Researcher: An isoleucine on one of the target's helices sits against the end of the starting binder. The target is a GntR-family regulatory protein from Nonomuraea, possibly just one domain, and the binder is a 63-residue helical miniprotein.

Target: MIRSDAKYPQVAAAIAADIDAGRLKPGDQLPTELEIGAQYGVGRTTVRQAVRLLREQGRVATVPAKGTYVTGGKTSAPVPPSRRLVEDLREAITSGRLKPGDPLPPEEELMQRYGLAAITITIALRKLRAEGLVHHVPGRGRFAGPDPRKRYPESAEEAGL

Starting binder: SSEREERIRKEIEEALKDIKEFAKELPPEYAEEAYEIIRKYKNGEGSLDEILQEVIDWFLKFL

This is the structural model for those sequences.
Amino acid sequence: MIRSDAKYPQVAAAIAADIDAGRLKPGDQLPTELEIGAQYGVGRTTVRQAVRLLREQGRVATVPAKGTYVTGGKTSAPVPPSRRLVEDLREAITSGRLKPGDPLPPEEELMQRYGLAAITITIALRKLRAEGLVHHVPGRGRFAGPDPRKRYPESAEEAGL
Amino acid sequence: SSEREERIRKEIEEALKDIKEFAKELPPEYAEEAYEIIRKYKNGEGSLDEILQEVIDWFLKFL
């Protein structure tokens, strides 16, 4: 068997065909590099090049210590707690349950409720602040709605209070 | 100072705990990015500030 780099596009195409045919489904783990090499009669370098091409095409992704997987899996997975926090607060604010100027729940309460580290809470609330749904008052905490002290958008430096 | 660096390390480690939990349920392509950040942190690649910024950027893309 030829072990040249010229074989790697053919190996990648064969694996892509398995994906397209549904023999490898989204979220499935690919065979190991050794197994792929044995299956297609090619060396490790050729396999790595084929997998790299599939990754460049967005067909697979590699998770260290776990393996290489067909992309598109777990897109129906449960909403992670950090996204649930953002969605819950956005809904509370847009529905009017939290009115502009109302305080958000304390950070420690959010950490406990969602099982998230403090920095993760901060990052999630930064997203809501960028959307104009939350503002921060130094020494007082975080509140629903846009910052009433600012009538118009200001520089990013001012938004970073 | 070493106090600032220790605080940043603790924040990174706590965020990486959350990232590992999220990566279990995320599409492999997002998990791949998350594990690259973890690898860089464990290997001391880049400054603590750079790692923290990568953590923030990863969450912002995901959220």
């Amino acid at each position: 068997m030829i072990r040249s780099d010229a074989k790697y596009p053919q190996v990648a195409a064969a694996i892509a065909a398995d994906i397209d045919a549904g023999r490898l489904k989204p979220g499935d783990q690919l065979p190991t590099e050794l197994e792929i090499g044995a299956q297609y009669g090619v060396g490790r370098t050729t396999v790595r090049q084929a997998v790299r091409l599939l990754r460049e095409q967005g067909r697979v992704a590699t998770v260290p210590a776990k393996g290489t997987y067909v992309t598109g899996g777990k897109t129906s997975a449960p909403v992670p707690p950090s996204r649930r926090l953002v969605e819950d607060l956005r809904e509370a604010i847009t529905s009017g349950r939290l009115k502009p100027g109302d305080p958000l729940p304390p950070e420690e309460e959010l950490m406990q409720r969602y099982g998230l580290a403090a920095i993760t809470i901060t990052i999630a609330l930064r997203k809501l602040r960028a959307e104009g749904l939350v503002h921060h008052v130094p020494g007082r905490g975080r509140f629903a709605g846009p910052d009433p002290r600012k009538r118009y958008p200001e520089s990013a430096e001012e938004a970073g209070l | 100072s070493s106090e600032r660096e220790e605080r940043i390390r603790k924040e990174i480690e706590e965020a990486l705990k959350d990232i590992k939990e999220f990566a279990k349920e995320l599409p492999p392509e997002y998990a791949e990015e998350a594990y690259e950040i973890i690898r860089k942190y464990k290997n001391g690649e880049g400054s603590l500030d750079e790692i923290l910024q990568e953590v923030i950027d990863w969450f912002l893309k995901f959220l």

Modeller: That is target Ile123, which meets the binder's third helix and tail. The first helix lies by target Leu116 and Thr120, and the second by target Arg55 and Val63. All structures and binding effects here are computed, not measured.

Researcher: Does the binder replacement Glu25→Gly weaken or strengthen binding?

Modeller: It is predicted to weaken it. Glu25, in the first helix, only grazes target Ala77 and Pro78, yet the variant has no reliable placement. Glycine may loosen the helix.

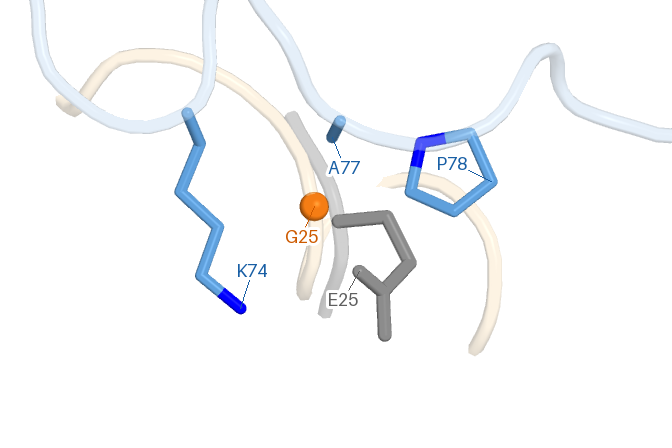
Glu25→Gly overlaid on the earlier pose near target Ala77 and Pro78, with the old side chain gray, the new orange and target residues blue. The close-ups each come from a single predicted structure, whose polar contacts are dashed; a bond that most other predictions lack is treated as absent in the text.

Researcher: With Ala31→Ile and Leu60→Arg, is affinity gained or lost against the working design, our best so far?

Modeller: Predicted affinity is lost. Ala31 rests on target Val63 and Leu60 on target Ile123, while the variant's position is uncertain. Isoleucine may crowd the first contact, or arginine may be repelled by target Arg126 and Lys127.

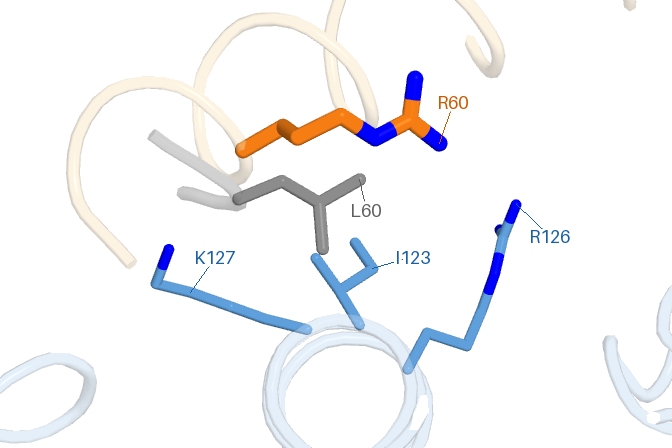
Leu60→Arg beside target Ile123, Arg126 and Lys127.

Researcher: What would you expect from Pro28→Arg with Ile56→Leu?

Modeller: Expect weaker binding, likely. Pro28 lies against target Tyr69 and Ile56 against target Ile123. No dependable pose emerges for the pair, so the cause stays open.

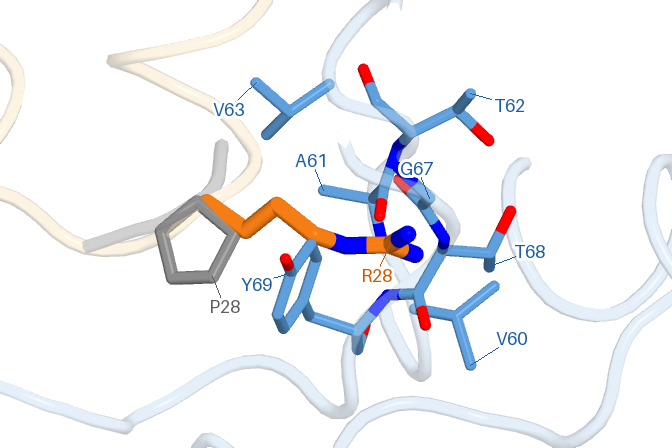
Pro28→Arg overlaid on the earlier pose near target Val63 and Tyr69.

Researcher: Does Asp18→Val with Pro27→Asn bind more tightly?

Modeller: No, predicted binding is weaker, with no settled pose. Pro27 touches target Thr75. Asp18 leans on target Leu116 and hydrogen-bonds to the target's Thr120 and Ala117 backbone, bonds that valine's side chain cannot make.

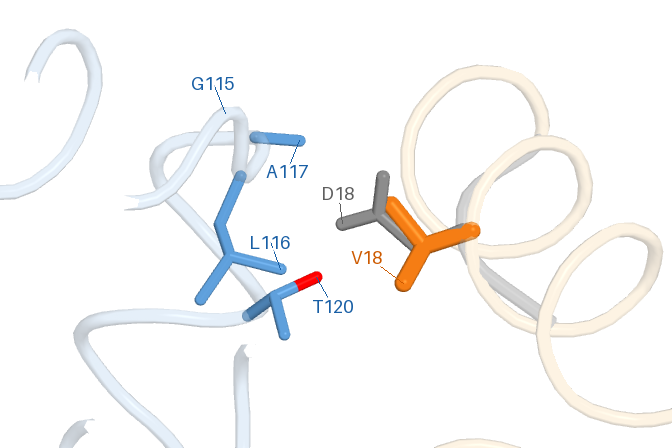
Asp18→Val overlaid on the earlier pose by target Leu116, Ala117 and Thr120.

Researcher: Suppose Pro27→Asn comes with Tyr35→Trp. Is the binder poorer?

Modeller: No, it is modelled as about as good. The binder shifts, Asn27 skims target Ala77, and Trp35 keeps target Pro64 but leaves Val63. Asn27 being tolerated here suggests that Val18 caused the previous round's loss.

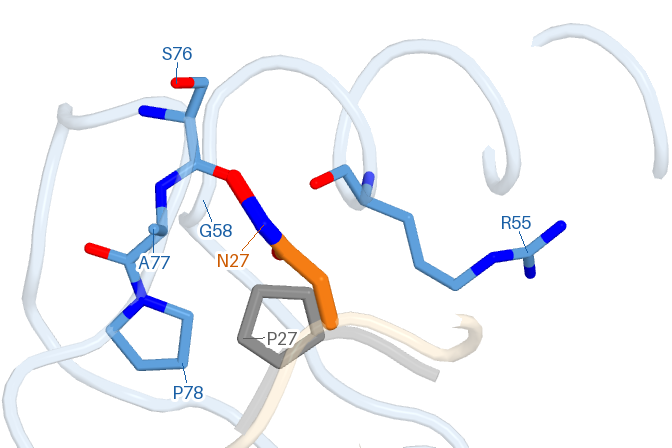
Pro27→Asn near target Ala77 and Pro78, with the old binder overlaid on the new pose.

Researcher: Is the effect of Glu29→Val positive, negative or null?

Modeller: Null, as computed. This second-helix position trades packing on target Thr71 for a glancing touch on target Val63. The pose moves and binder Glu32 loses its salt bridge to target Arg55, apparently at little cost.

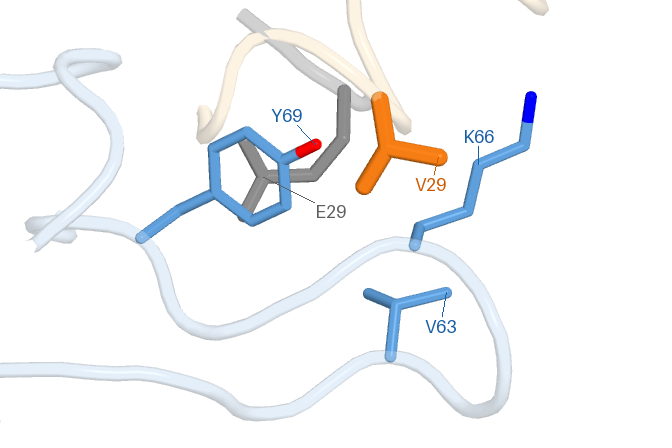
Glu29→Val near target Val63 and Tyr69, with the old binder overlaid on the new pose.

Researcher: Does Ile8→Leu strengthen or weaken binding?

Modeller: Neither; predicted binding is steady. Neither side chain holds a contact with the target. Binder Glu32's salt bridge disappears again, so it looks dispensable. The working design is still the starting one.

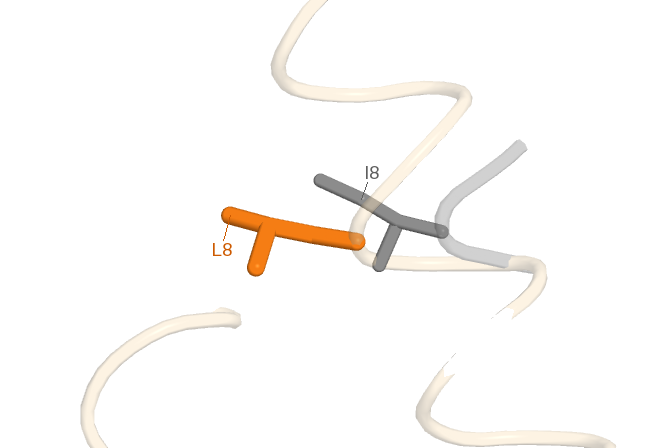
Ile8→Leu, with no target residue close enough to draw.

Researcher: Do Ala15→Lys and Phe62→Met gain or lose affinity?

Modeller: They lose it in the prediction, and the pose becomes unreliable. Ala15 just reaches target Ile119 and Thr120, where lysine may be too bulky. Phe62 rests on target Pro80, which methionine may cover less well. Either could be responsible.

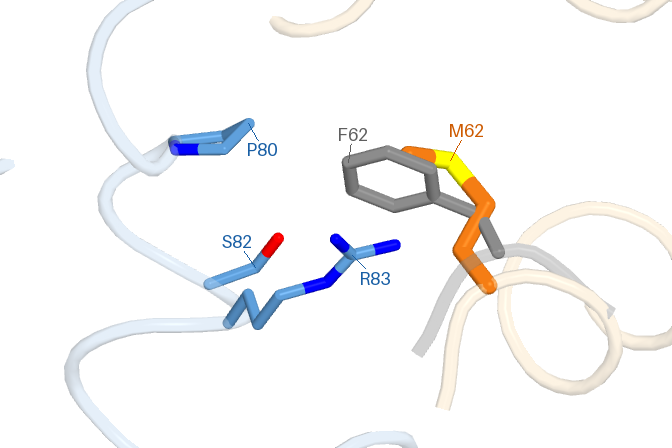
Phe62→Met overlaid on the earlier pose by target Pro80, Ser82 and Arg83.

Researcher: What should I expect from Glu25→Tyr with Pro27→Gln?

Modeller: Expect much stronger binding, probably. The binder repositions, and where glutamate made passing contact, Tyr25 lies along target Pro78, Val79 and Pro80. Gln27 leaves target Thr75 and finds no steady partner. Aromatic rings stack well on prolines, so tyrosine is the likelier contributor, though this round cannot separate them. Both enter the working design.

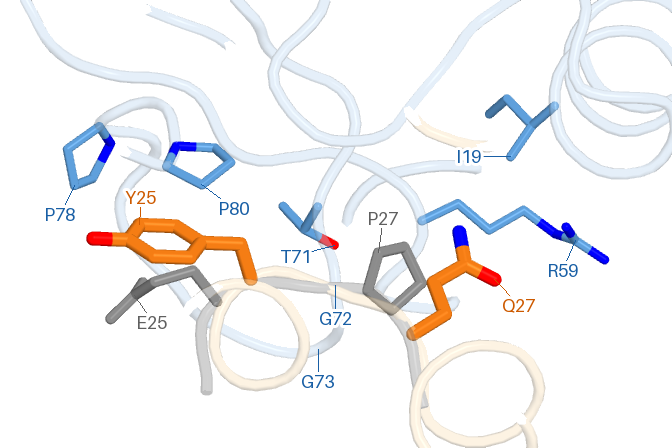
Glu25→Tyr and Pro27→Gln with target Thr71, Pro78 and Pro80, the old binder overlaid on the new pose.

Researcher: Is binding tighter with Phe22→Val and Ile56→Pro?

Modeller: No, it is predicted to be far weaker, without a trustworthy pose. Phe22 covers target Pro80, and Ile56 meets target Ile123. Valine has less reach and proline tends to break helices, so both contacts may suffer.

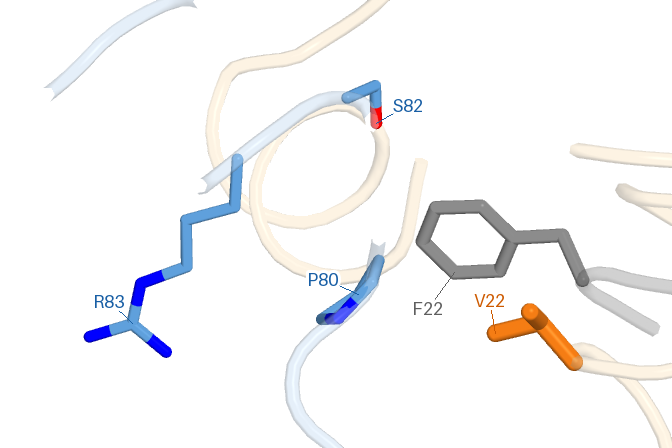
Phe22→Val beside target Pro80, Ser82 and Arg83.

Researcher: Would Glu11→Leu with Tyr25→Gly make a poorer binder?

Modeller: Yes, a poorer one by prediction. The pose shifts and Leu11 settles on target Ile119, which glutamate only brushed. Glycine, however, gives up all the packing on target Pro78 to Pro80, the likely cost.

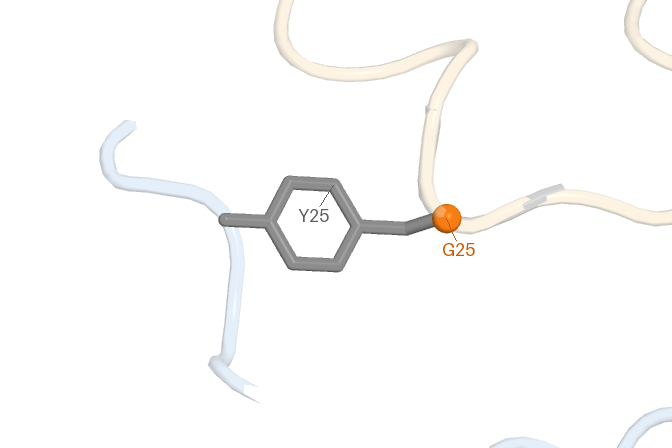
Tyr25→Gly, with the old binder overlaid on the new pose and no target residue close enough to draw.

Researcher: Is the effect of Glu14→Arg with Leu52→Ile positive, negative or null?

Modeller: Strongly negative, as modelled. The binder shifts and Arg14 makes fuller contact with target Ala117, while Ile52 mostly loses leucine's hold on target Ile119. That lost packing or the charge reversal may matter, but the contacts hardly explain so large a drop.

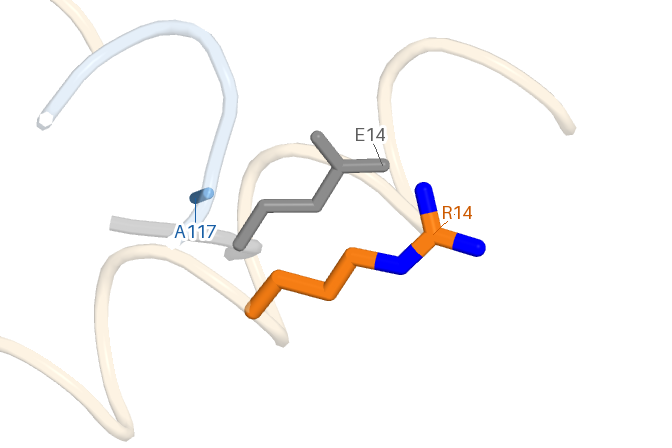
Glu14→Arg beside target Ala117.

Researcher: Does Glu11→Leu alone weaken or strengthen binding?

Modeller: It strengthens predicted binding and joins the working design. With a shift in pose, leucine again packs against target Ile119, a nonpolar surface that should suit it better than a charged group. This also assigns the earlier pair's loss to Tyr25→Gly.

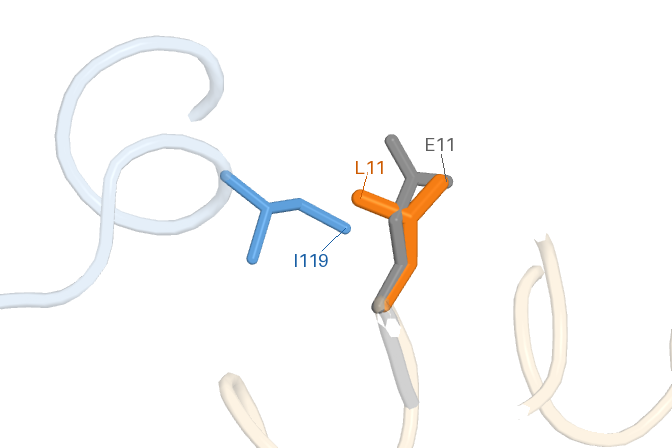
Glu11→Leu beside target Ile119, with the old binder overlaid on the new pose.

Researcher: Is affinity gained or lost with Glu14→Gln and Tyr30→Asp?

Modeller: Computed affinity is gained, and both are carried forward. Gln14 lightly touches target Ile119 as well as Ala117, while binder position 30 has no steady contact before or after. A neutral side chain may suit that nonpolar edge, but the contacts leave the gain largely unexplained.

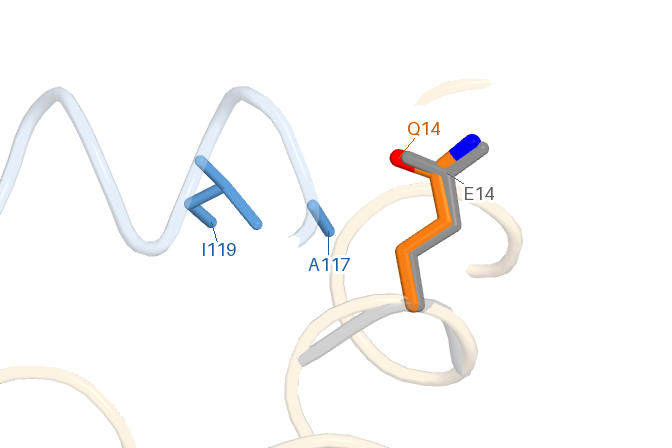
Glu14→Gln near target Ala117 and Ile119, with the old binder overlaid on the new pose.

Researcher: What do you expect of Leu26→Ala with Leu60→Ile?

Modeller: Expect much weaker binding. Loop position 26 grazes target Pro64 either way. Leu60 lies against target Ile123 and Lys127, whereas isoleucine scarcely reaches Ile123, and binder Ile56 loses that contact too. Branching nearer the backbone may fit badly, though Ala26 could share the blame.

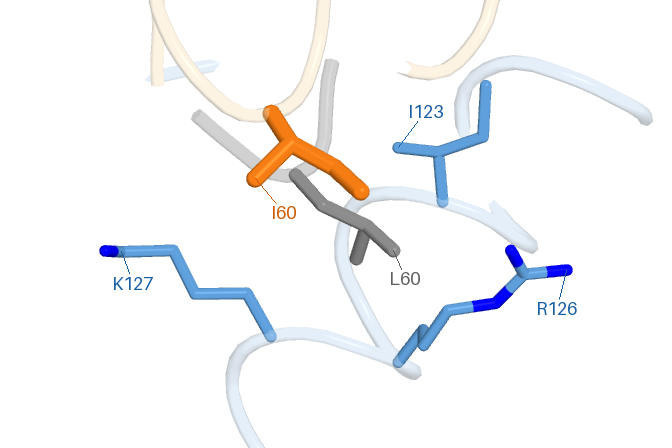
Leu60→Ile beside target Ile123, Arg126 and Lys127.

Researcher: Does Glu29→Trp with Leu63→His bind more tightly?

Modeller: No, predicted binding is far weaker. Glu29 now forms a salt bridge with target Arg55; in the shifted variant, binder Asp30 takes that over and Trp29 meets target Glu33 and Arg48. His63 hydrogen-bonds to target Ser82 but gives up leucine's contacts with target Ile123 and Lys127, probably a poor exchange.

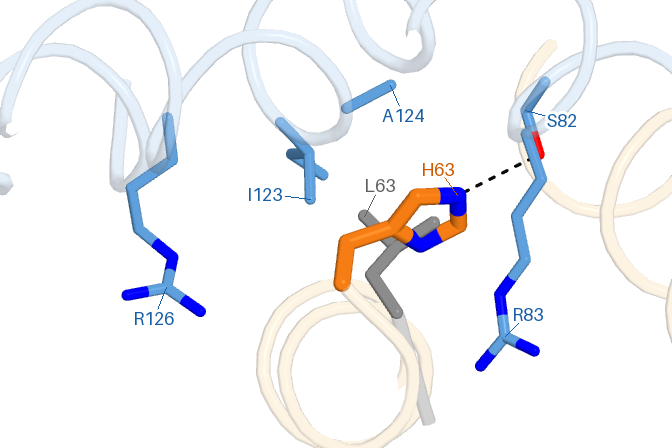
Leu63→His near target Ser82, Ile123 and Ala124, with the old binder overlaid on the new pose.

Researcher: Suppose Asp18→Leu and Tyr25→Gly are present. Is the binder poorer?

Modeller: Yes, it is modelled as poorer. Leu18 loses the hydrogen bonds to target Ala117 and Thr120, and Gly25 keeps only a faint touch on target Pro78. The binder also slips from target Ile123. Gly25 is already unfavorable, so leucine's share is unclear.

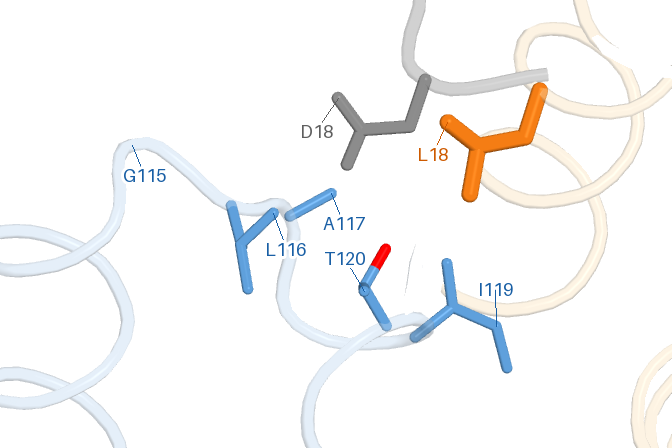
Asp18→Leu beside target Leu116, Ala117 and Thr120.

Researcher: Is the effect of Leu26→Ala with Gln27→Pro positive, negative or null?

Modeller: Strongly negative in the prediction. Gln27 by now hydrogen-bonds to the backbone of target Thr62, which proline does not. Ala26 loses the light touch on target Pro64, the pose moves, and binder Tyr25 leaves target Pro78 and Val79. Both Ala26 variants fare badly, hinting that leucine supports the loop, but it is never replaced alone.

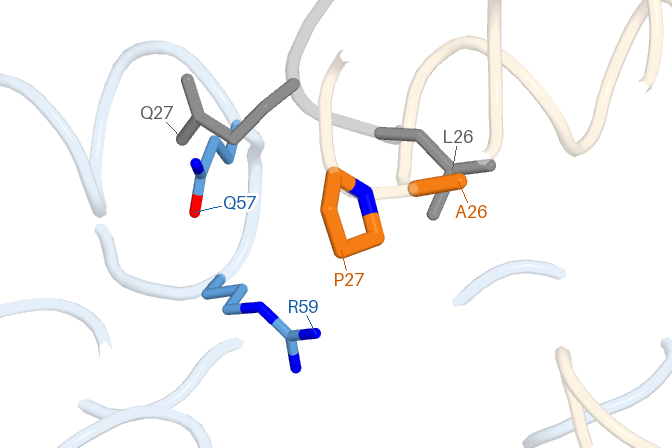
Gln27→Pro and Leu26→Ala near target Gln57 and Arg59, with the old binder overlaid on the new pose.

Researcher: Which design comes out best overall?

Modeller: The one carrying Glu11→Leu, Glu14→Gln, Glu25→Tyr, Pro27→Gln and Tyr30→Asp. It is predicted to bind far better than the start, with a confidently modelled interface.

Final binder: SSEREERIRKLIEQALKDIKEFAKYLQPEDAEEAYEIIRKYKNGEGSLDEILQEVIDWFLKFL

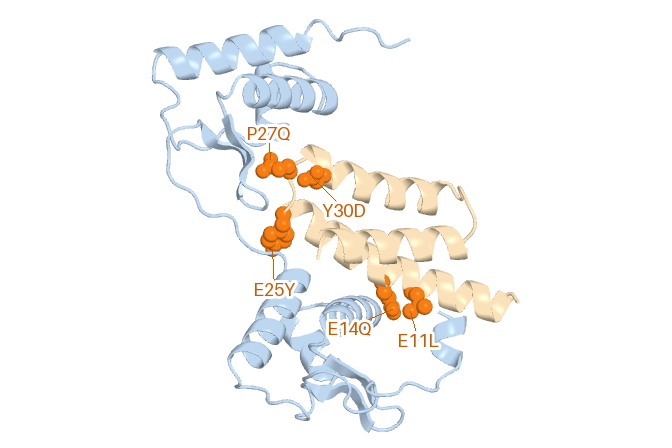
The final complex, with the target pale blue, the binder pale orange and the changed side chains as orange spheres.

Researcher: What does this target want from a binder?

Modeller: The predictions favor nonpolar packing in two places. The target's proline-rich stretch, Pro78 to Pro81, takes aromatic rings at binder positions 22 and 25. The target helix bearing Ile119 and Ile123 takes Leu11, a small Ala15, Ile56, Phe59, Leu60 and Leu63. Among the binder's polar residues, Asp18 hydrogen-bonds to target Ala117 and Thr120, Gln27 to target Thr62, and Glu29 pairs with target Arg55.

The clearest thing to avoid is glycine at binder position 25. On evidence from paired replacements only, the predictions also disfavor a nonpolar residue at 18, smaller ones at 22 or 26, proline in the third helix, and giving up leucine at 52, 60 or 63.